The target is a SnoaL-like domain-containing protein from Bacteroidota.

Target sequence: MKNLLLLGAVALGFASCTQEAAEPCPPVSEPVGYNVLAEDFPGAVIGNNETVEIWRQYLEYHNDRNFDGIQELDADSIEIYVSDGRFVKGAEEHRAQLEEWLAVEDVRWKPVWGTSIKSPNDTSDGAFVIAVSDLTTVGADSTTRMNNMFTAWIQGGKVQAFWIYDRKFTDKEIGMIEAAESSE

Starting minibinder: NEEYKQRLREALIKLIKKAEEGTLTESEYNLAEYIVMRYGDNGGDYVEFDNAEEMIEAAKKILRKFGFEV

In silico complex, binder last:
């Protein structure tokens, strides 16, 4: 996996601003950030919601154990960097591992937030998704709950690669999530 | 949770048998790594087995931890 950020015009477009001179028009998104692994990195801008919605659908397929749906969204040569140091390559291998793992434990991903970024000159439909889930695992010895973050390269309507990050939620964070759920 | 203990038991018995027969698939090997990282004594660190016997002994240790015959 090389530089995952592709160039594309973020069509923030012509901002029709009729405000008085003391209130500037909303700025067009300017590129930010760094990537030491990329030659001449141009920065990143806000990506597109379509790739975020693909990621949300991907998680729904995992929760539903819809392995056909997962494989349909996986790129054939998908690369997965697991938080415990494992590496998974290929949609068929990913499906096999999911089927075996999810037969042993009950794992659920509840989306919390997500966004996407891309290169300012990227004209493709690709974007780099950043998303957080509330991960609950019911296993033989316990139920665990983790702050489960992903970064994912999504292009051509397919998940091309993703990186998995986990940490425990603090008690404060759990309280905030539970309060938000109760107010629904 | 008794249901998930039984699922773990069934998975470990299958993995032991296939390791003894030399018929583990790549996905089954990765499942063994996950189970040992999750339920074994390694503190969640990455696990590699040097040979099938190492994997079998780690799997049997987990079975004994949960009170199952090995």
């Amino acid at each position: 996996m090389k530089n995952l950020l592709l160039l594309g015009a973020v069509a923030l477009g012509f901002a029709s601003c009729t405000q008085e001179a003391a209130e500037p028009c909303p700025p067009v998104s300017e590129p930010v950030g760094y990537n030491v692994l990329a030659e001449d990195f141009p920065g990143a801008v806000i990506g597109n919601n379509e790739t975020v919605e693909i990621w949300r659908q991907y998680l729904e397929y995992h929760n539903d154990r819809n392995f056909d749906g997962i494989q349909e969204l996986d790129a054939d040569s998908i690369e997965i960097y697991v938080s415990d140091g494992r590496f998974v390559k290929g949609a068929e291998e990913h499906r096999a591992q999911l089927e075996e793992w999810l037969a042993v434990e009950d794992v659920r991903w509840k989306p919390v937030w997500g966004t996407s970024i891309k290169s300012p000159n990227d004209t493709s439909d690709g974007a780099f998704v950043i998303a957080v889930s509330d991960l609950t695992t019911v296993g033989a010895d316990s139920t665990t709950r983790m702050n489960n973050m992903f970064t994912a390269w999504i292009q051509g309507g397919k998940v091309q690669a993703f990186w998995i990050y986990d940490r425990k939620f603090t008690d404060k964070e759990i309280g905030m999530i539970e309060a938000a759920e109760s107010s629904e | 949770n008794e249901e998930y203990k039984q699922r773990l038991r069934e998975a470990l018995i299958k993995l032991i048998k296939k390791a003894e027969e030399g018929t583990l698939t790549e996905s089954e090997y990765n499942l063994a790594e996950y189970i040992v990282m999750r339920y074994g004594d390694n503190g969640g660190d990455y696990v590699e087995f040097d040979n099938a016997e190492e994997m079998i002994e780690a799997a049997k240790k987990i079975l004994r931890k949960f009170g199952f015959e090995v």

Every structure and effect on binding here is computed from a model of the interface, not measured.

## Design 1

The binder's Glu28, on helix 2, makes a backbone hydrogen bond to the target's like-charged Glu100, while Arg38 forms salt bridges with target Glu105 and Asp141. What does Glu28Arg + Arg38Leu do to affinity?

Prediction: It reduces it sharply. The model cannot place the binder reliably. Losing Arg38's salt bridges is a plausible cause, but either mutation could be responsible.

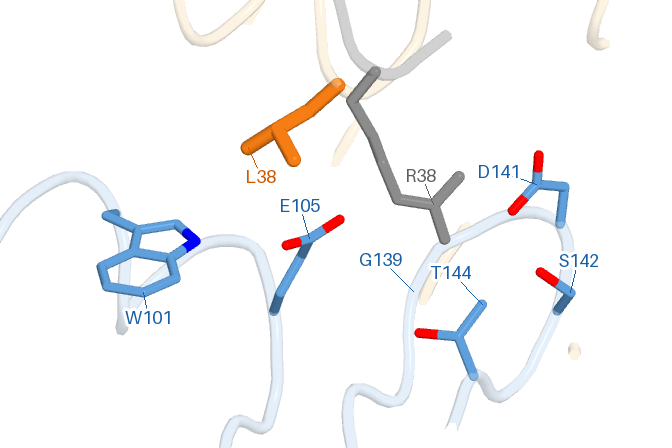
Arg38Leu, overlaid on the parent's pose near target Glu105 and Asp141, with the old side chain gray, the new one orange and target residues blue. In every panel, a dashed line is a polar contact in that particular model; the description keeps to bonds found in a majority of the models.

## Design 2

On binder helix 2, Tyr39 hydrogen-bonds to target Glu105 and the Ala140 backbone, and rests against Ala140 and Asp141. Does Tyr39Leu compromise binding relative to the parent, the best design so far?

Prediction: Yes, severely. No dependable binding arrangement emerges. Leucine lacks tyrosine's hydroxyl and reach, so it probably cannot tie these target residues together.

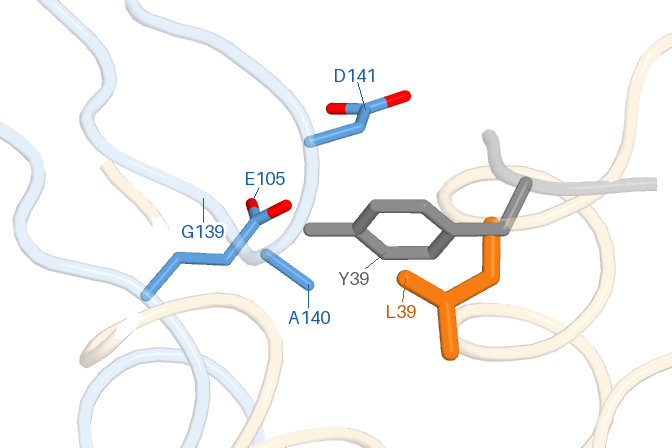
Tyr39Leu, overlaid on the parent's pose near target Glu105, Ala140 and Asp141.

## Design 3

Tyr4, on binder helix 1, lies against target Glu105, Asp106, Val138 and Gly139. How would binding shift with Tyr4Trp?

Prediction: It would probably not shift. Tryptophan keeps most of these contacts, exchanging Gly139 for Val104, so a larger ring seems to fit without adding much. The starting design remains the parent.

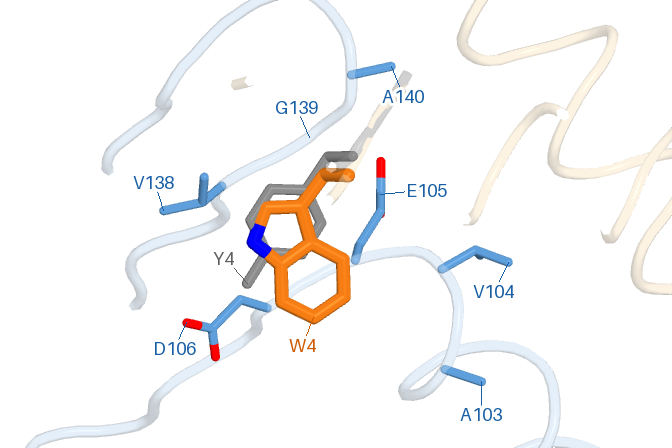
Tyr4Trp beside target Val104, Glu105, Asp106 and Val138.

## Design 4

Arg7, on binder helix 1, hydrogen-bonds to the backbone of target Ala103 and leans on Val104. Would ordering Arg7Phe give me a better binder?

Prediction: No, a much worse one. Phenylalanine still meets Val104 but cannot donate a hydrogen bond, which suggests that nonpolar contact alone is insufficient here.

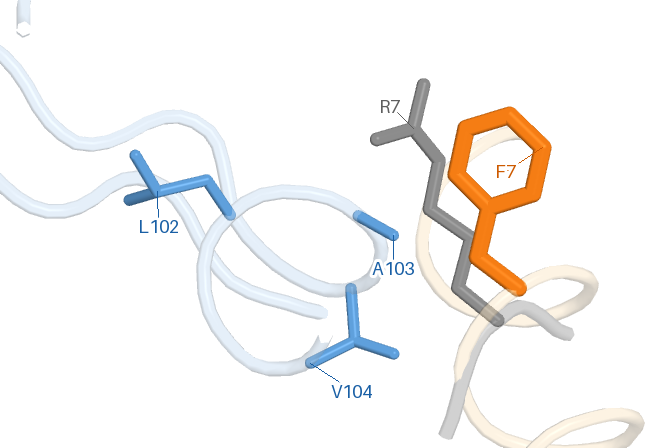
Arg7Phe beside target Ala103 and Val104.

## Design 5

Arg7Ala shortens that same binder side chain, which reaches target Ala103 and Val104. What is the consequence for target engagement?

Prediction: Probably weaker engagement. Alanine only grazes the two residues. Both replacements lose arginine's hydrogen bond, a likely shared cause, though the contacts do not explain why alanine costs less than phenylalanine.

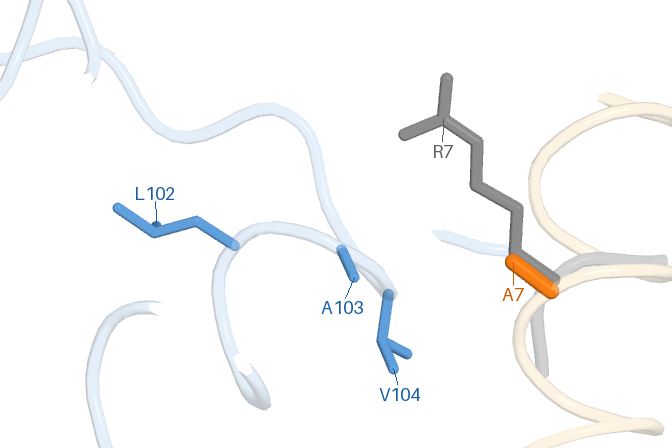
Arg7Ala beside target Ala103 and Val104.

## Design 6

Leu8, on binder helix 1, touches Ala140 in a target loop. Hypothetically, would Leu8Gly make binding worse or better?

Prediction: Far worse. Glycine makes no lasting contact with the target. Besides removing a nonpolar surface, its flexible backbone may loosen the helix that presents the binder's Tyr4 and Arg7.

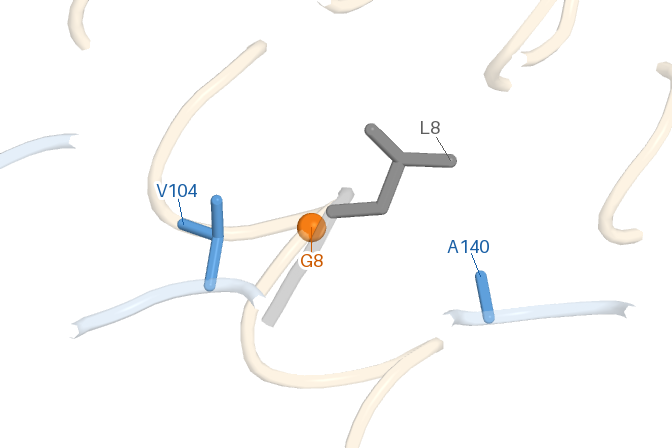
Leu8Gly near target Val104 and Ala140.

## Design 7

The binder's Tyr4 still covers target Glu105, Asp106, Val138 and Gly139. What does Tyr4Ile do to affinity?

Prediction: It raises it. Isoleucine nestles against Asp106, Val138, Gly139 and Ala140. The binder's Arg7 trades its Ala103 hydrogen bond for a salt bridge with target Asp106, Leu8 moves from Ala140 to Val104, and Asn1 makes a backbone hydrogen bond with Ala140. A compact side chain may let helix 1 settle better than either aromatic ring does. This design becomes the parent.

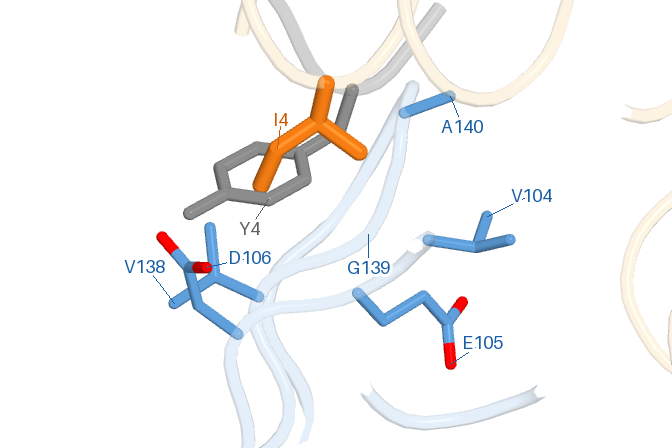
Tyr4Ile beside target Asp106, Val138, Gly139 and Ala140.

## Design 8

Ser27, on binder helix 2, sits against target Ala96 and Gln97, and Phe66, on helix 3, against Ala140 and Asp141. Does Ser27Val + Phe66Gln compromise binding?

Prediction: Yes, it does. Val27 adds contact with target Glu100 and Gln66 hydrogen-bonds to Asp141, but the ring's packing is gone, as is binder Lys5's contact with Ala140. Poorer coverage of that loop may outweigh the gains, although the two mutations cannot be judged separately.

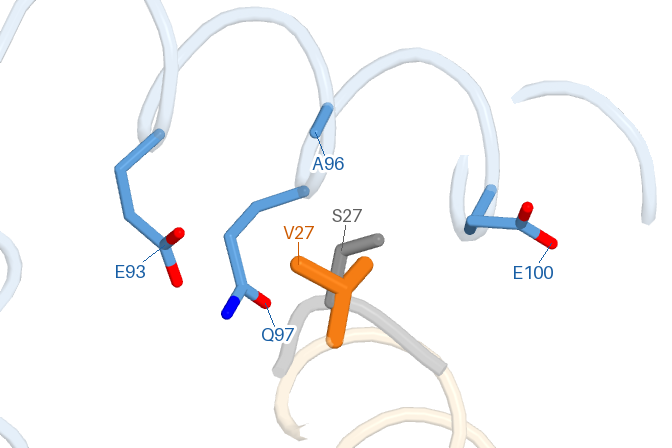
Ser27Val beside target Ala96, Gln97 and Glu100.

## Design 9

Lys14, on binder helix 1, only brushes target Glu100, and Glu33, on helix 2, only brushes Arg86. How would binding shift with Lys14Arg + Glu33Ile?

Prediction: It would probably strengthen. Arg14 forms a salt bridge with Glu100, while Ile33 stays at the fringe of Arg86. Arginine's longer reach offers an explanation, but isoleucine could also contribute. Both mutations join Tyr4Ile in the new parent.

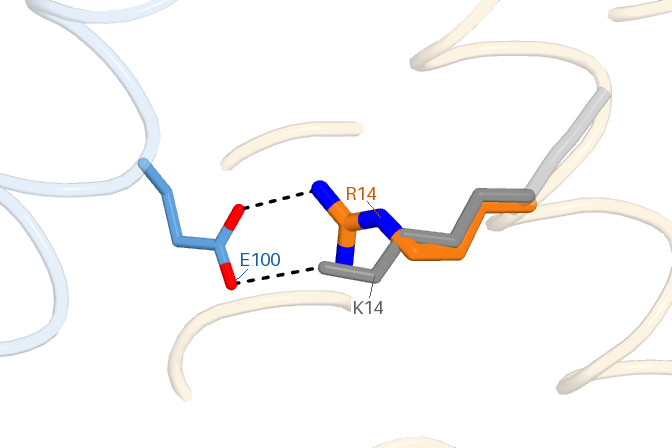
Lys14Arg beside target Glu100.

## Design 10

Leu12, on binder helix 1, has no consistent contact with the target. Would ordering Leu12Ala give me a better binder?

Prediction: No, an equivalent one. Alanine also stays clear of the target and suits a helix, so the interface probably has little to lose. The parent keeps leucine.

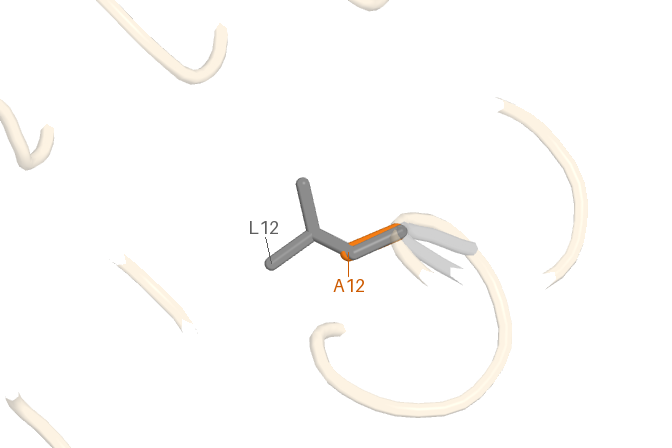
Leu12Ala, with no target residue close enough to draw.

## Design 11

On binder helix 2, Ser27 makes a backbone hydrogen bond to target Glu93 and touches Ala96 and Gln97, while Glu28 sits near the like-charged Glu100. How does Ser27Asp + Glu28Arg affect engagement?

Prediction: Probably much weaker engagement. Arg28 forms salt bridges with Glu93 and Glu100, yet Asp27 hardly reaches the target and binder Leu31 leaves Val104. Aspartate may be repelled by this acidic patch, or arginine may pull the helix out of position. Both designs containing Glu28Arg fare badly, but neither tests it alone.

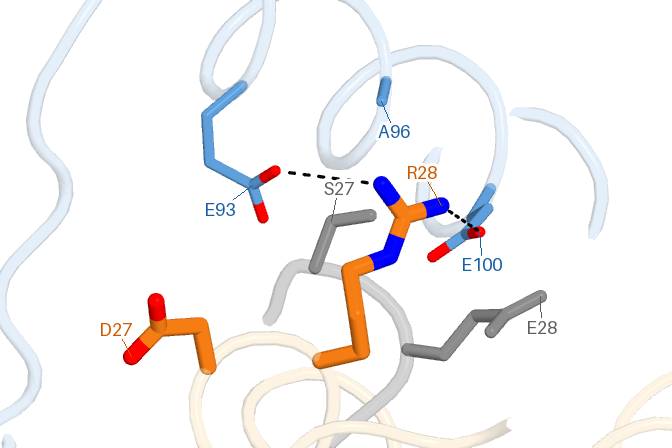
Ser27Asp + Glu28Arg near target Glu93, Ala96 and Glu100, with the parent overlaid on the new pose.

## Design 12

Tyr34, on binder helix 2, both packs against and hydrogen-bonds to target Trp101 and Glu105. Would Tyr34Arg make binding worse or better?

Prediction: Neither. Arginine retains the contact with Trp101, but loses the hydrogen bonds and approaches the target's positive Arg86. The contacts do not explain why this costs so little. Tyrosine stays in the parent.

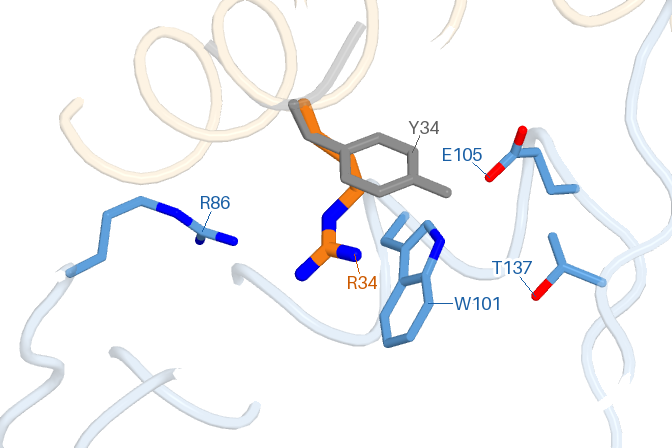
Tyr34Arg among target Arg86, Trp101 and Glu105.

## Design 13

Lys5, on binder helix 1, rests on target Ala140. What does Lys5Arg do to affinity?

Prediction: It leaves it about the same. Arginine makes the same contact, presumably because either long side chain can lie against alanine. The binder's Lys65 loses a salt bridge with target Asp141 at no evident cost. The parent is unchanged.

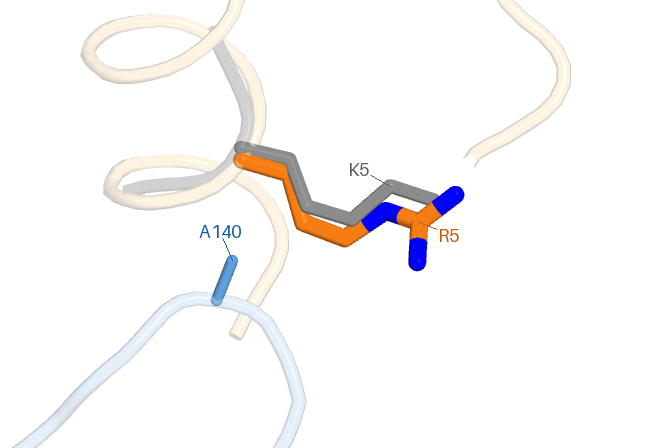
Lys5Arg beside target Ala140.

## Design 14

Leu31, on binder helix 2, fits against Glu100 and Val104 on a target helix. Does Leu31Ala compromise binding?

Prediction: Yes, greatly. Alanine still touches Glu100 but falls short of Val104, probably leaving a gap in the nonpolar packing. New hydrogen bonds from binder Ser27 and Asn30 to target Glu93 do not compensate.

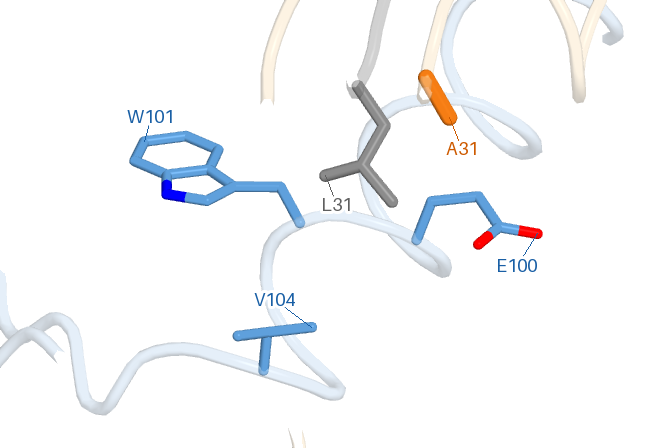
Leu31Ala beside target Glu100, Trp101 and Val104.

## Design 15

Asn30, on binder helix 2, lies against target Gln97. How would binding shift with Asn30Gln?

Prediction: It would probably hold steady. Glutamine meets the same residue, suggesting that either amide length serves. The parent keeps asparagine.

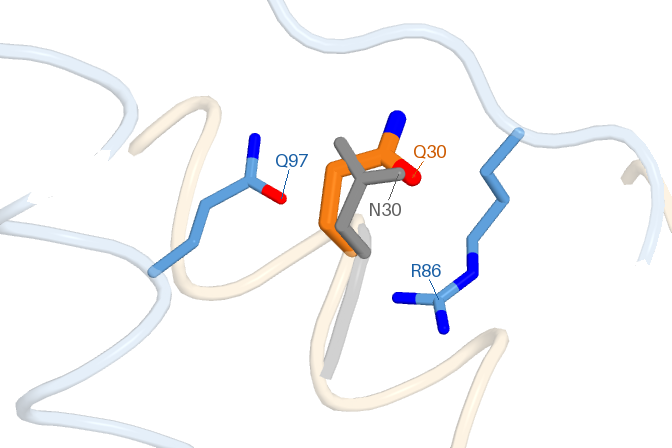
Asn30Gln near target Arg86 and Gln97.

## Design 16

The binder's Arg7 now packs against target Val104, hydrogen-bonds to its backbone and forms a salt bridge with Asp106, while Ile33 skims Arg86. Would ordering Arg7Met + Ile33Leu give me a better binder?

Prediction: No, a far worse one. Met7 makes only glancing contact with Ala103 and Val104, Leu33 has no stable target contact, and binder Leu8 and Leu31 both lose Val104. The earlier single mutations make Arg7 the likelier cause, though Ile33Leu may contribute.

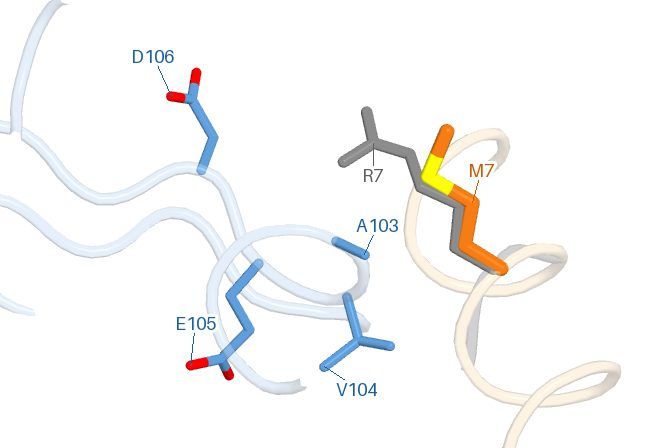
Arg7Met near target Ala103, Val104 and Asp106.

## Design 17

The binder's Arg7 holds target Val104 and Asp106, while Tyr39 hydrogen-bonds to Glu105 and the Ala140 backbone and packs against both residues and Asp141. What follows for engagement from Arg7Lys + Tyr39Arg?

Prediction: Probably far weaker engagement. Lys7 scarcely reaches Ala103 and Val104. Arg39 forms a salt bridge with Glu105 but gives up Ala140 and Asp141, and binder Leu8 and Leu31 lose Val104. Positive charge seems a poor substitute for the original shapes and hydrogen bonds, though the blame cannot be divided.

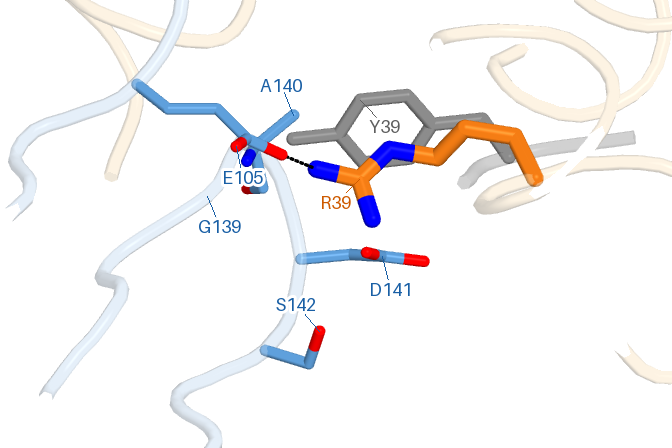
Tyr39Arg near target Glu105, Ala140 and Asp141.

## What the predictions favor

The best design overall is Design 9, carrying Tyr4Ile + Lys14Arg + Glu33Ile. It has a confidently modelled interface and is predicted to bind better than the starting design.

Final minibinder: NEEIKQRLREALIRLIKKAEEGTLTESEYNLAIYIVMRYGDNGGDYVEFDNAEEMIEAAKKILRKFGFEV

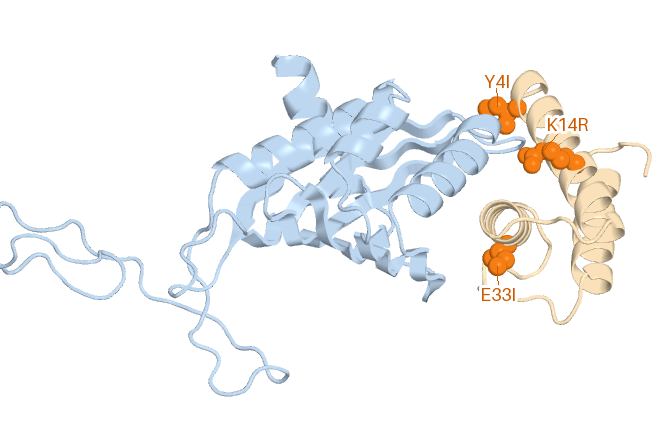
The final complex, with the target pale blue, the binder pale orange and the side chains of Tyr4Ile + Lys14Arg + Glu33Ile as orange spheres.

The predictions favor a binder that covers target Val104 and the loop from Gly139 to Ser142 while pairing with the surrounding acidic residues. That means leucine at binder positions 8 and 31, both against Val104, and compact isoleucine rather than a ring at 4. Position 7 calls for arginine, which reaches both the target backbone and Asp106, and position 39 for tyrosine, which links Glu105 to the loop.

Evidence from paired mutations is less certain, but supports arginine at 14 facing target Glu100, alongside Ile33, and keeping the binder's Ser27, Glu28, Arg38 and Phe66. Binder positions 5, 12, 30 and 34 each tolerate the one replacement tried.

The predictions argue against shrinking Leu8 or Leu31, replacing Arg7 or Tyr39, and adding salt bridges at the expense of the packing around target Val104 and Ala140.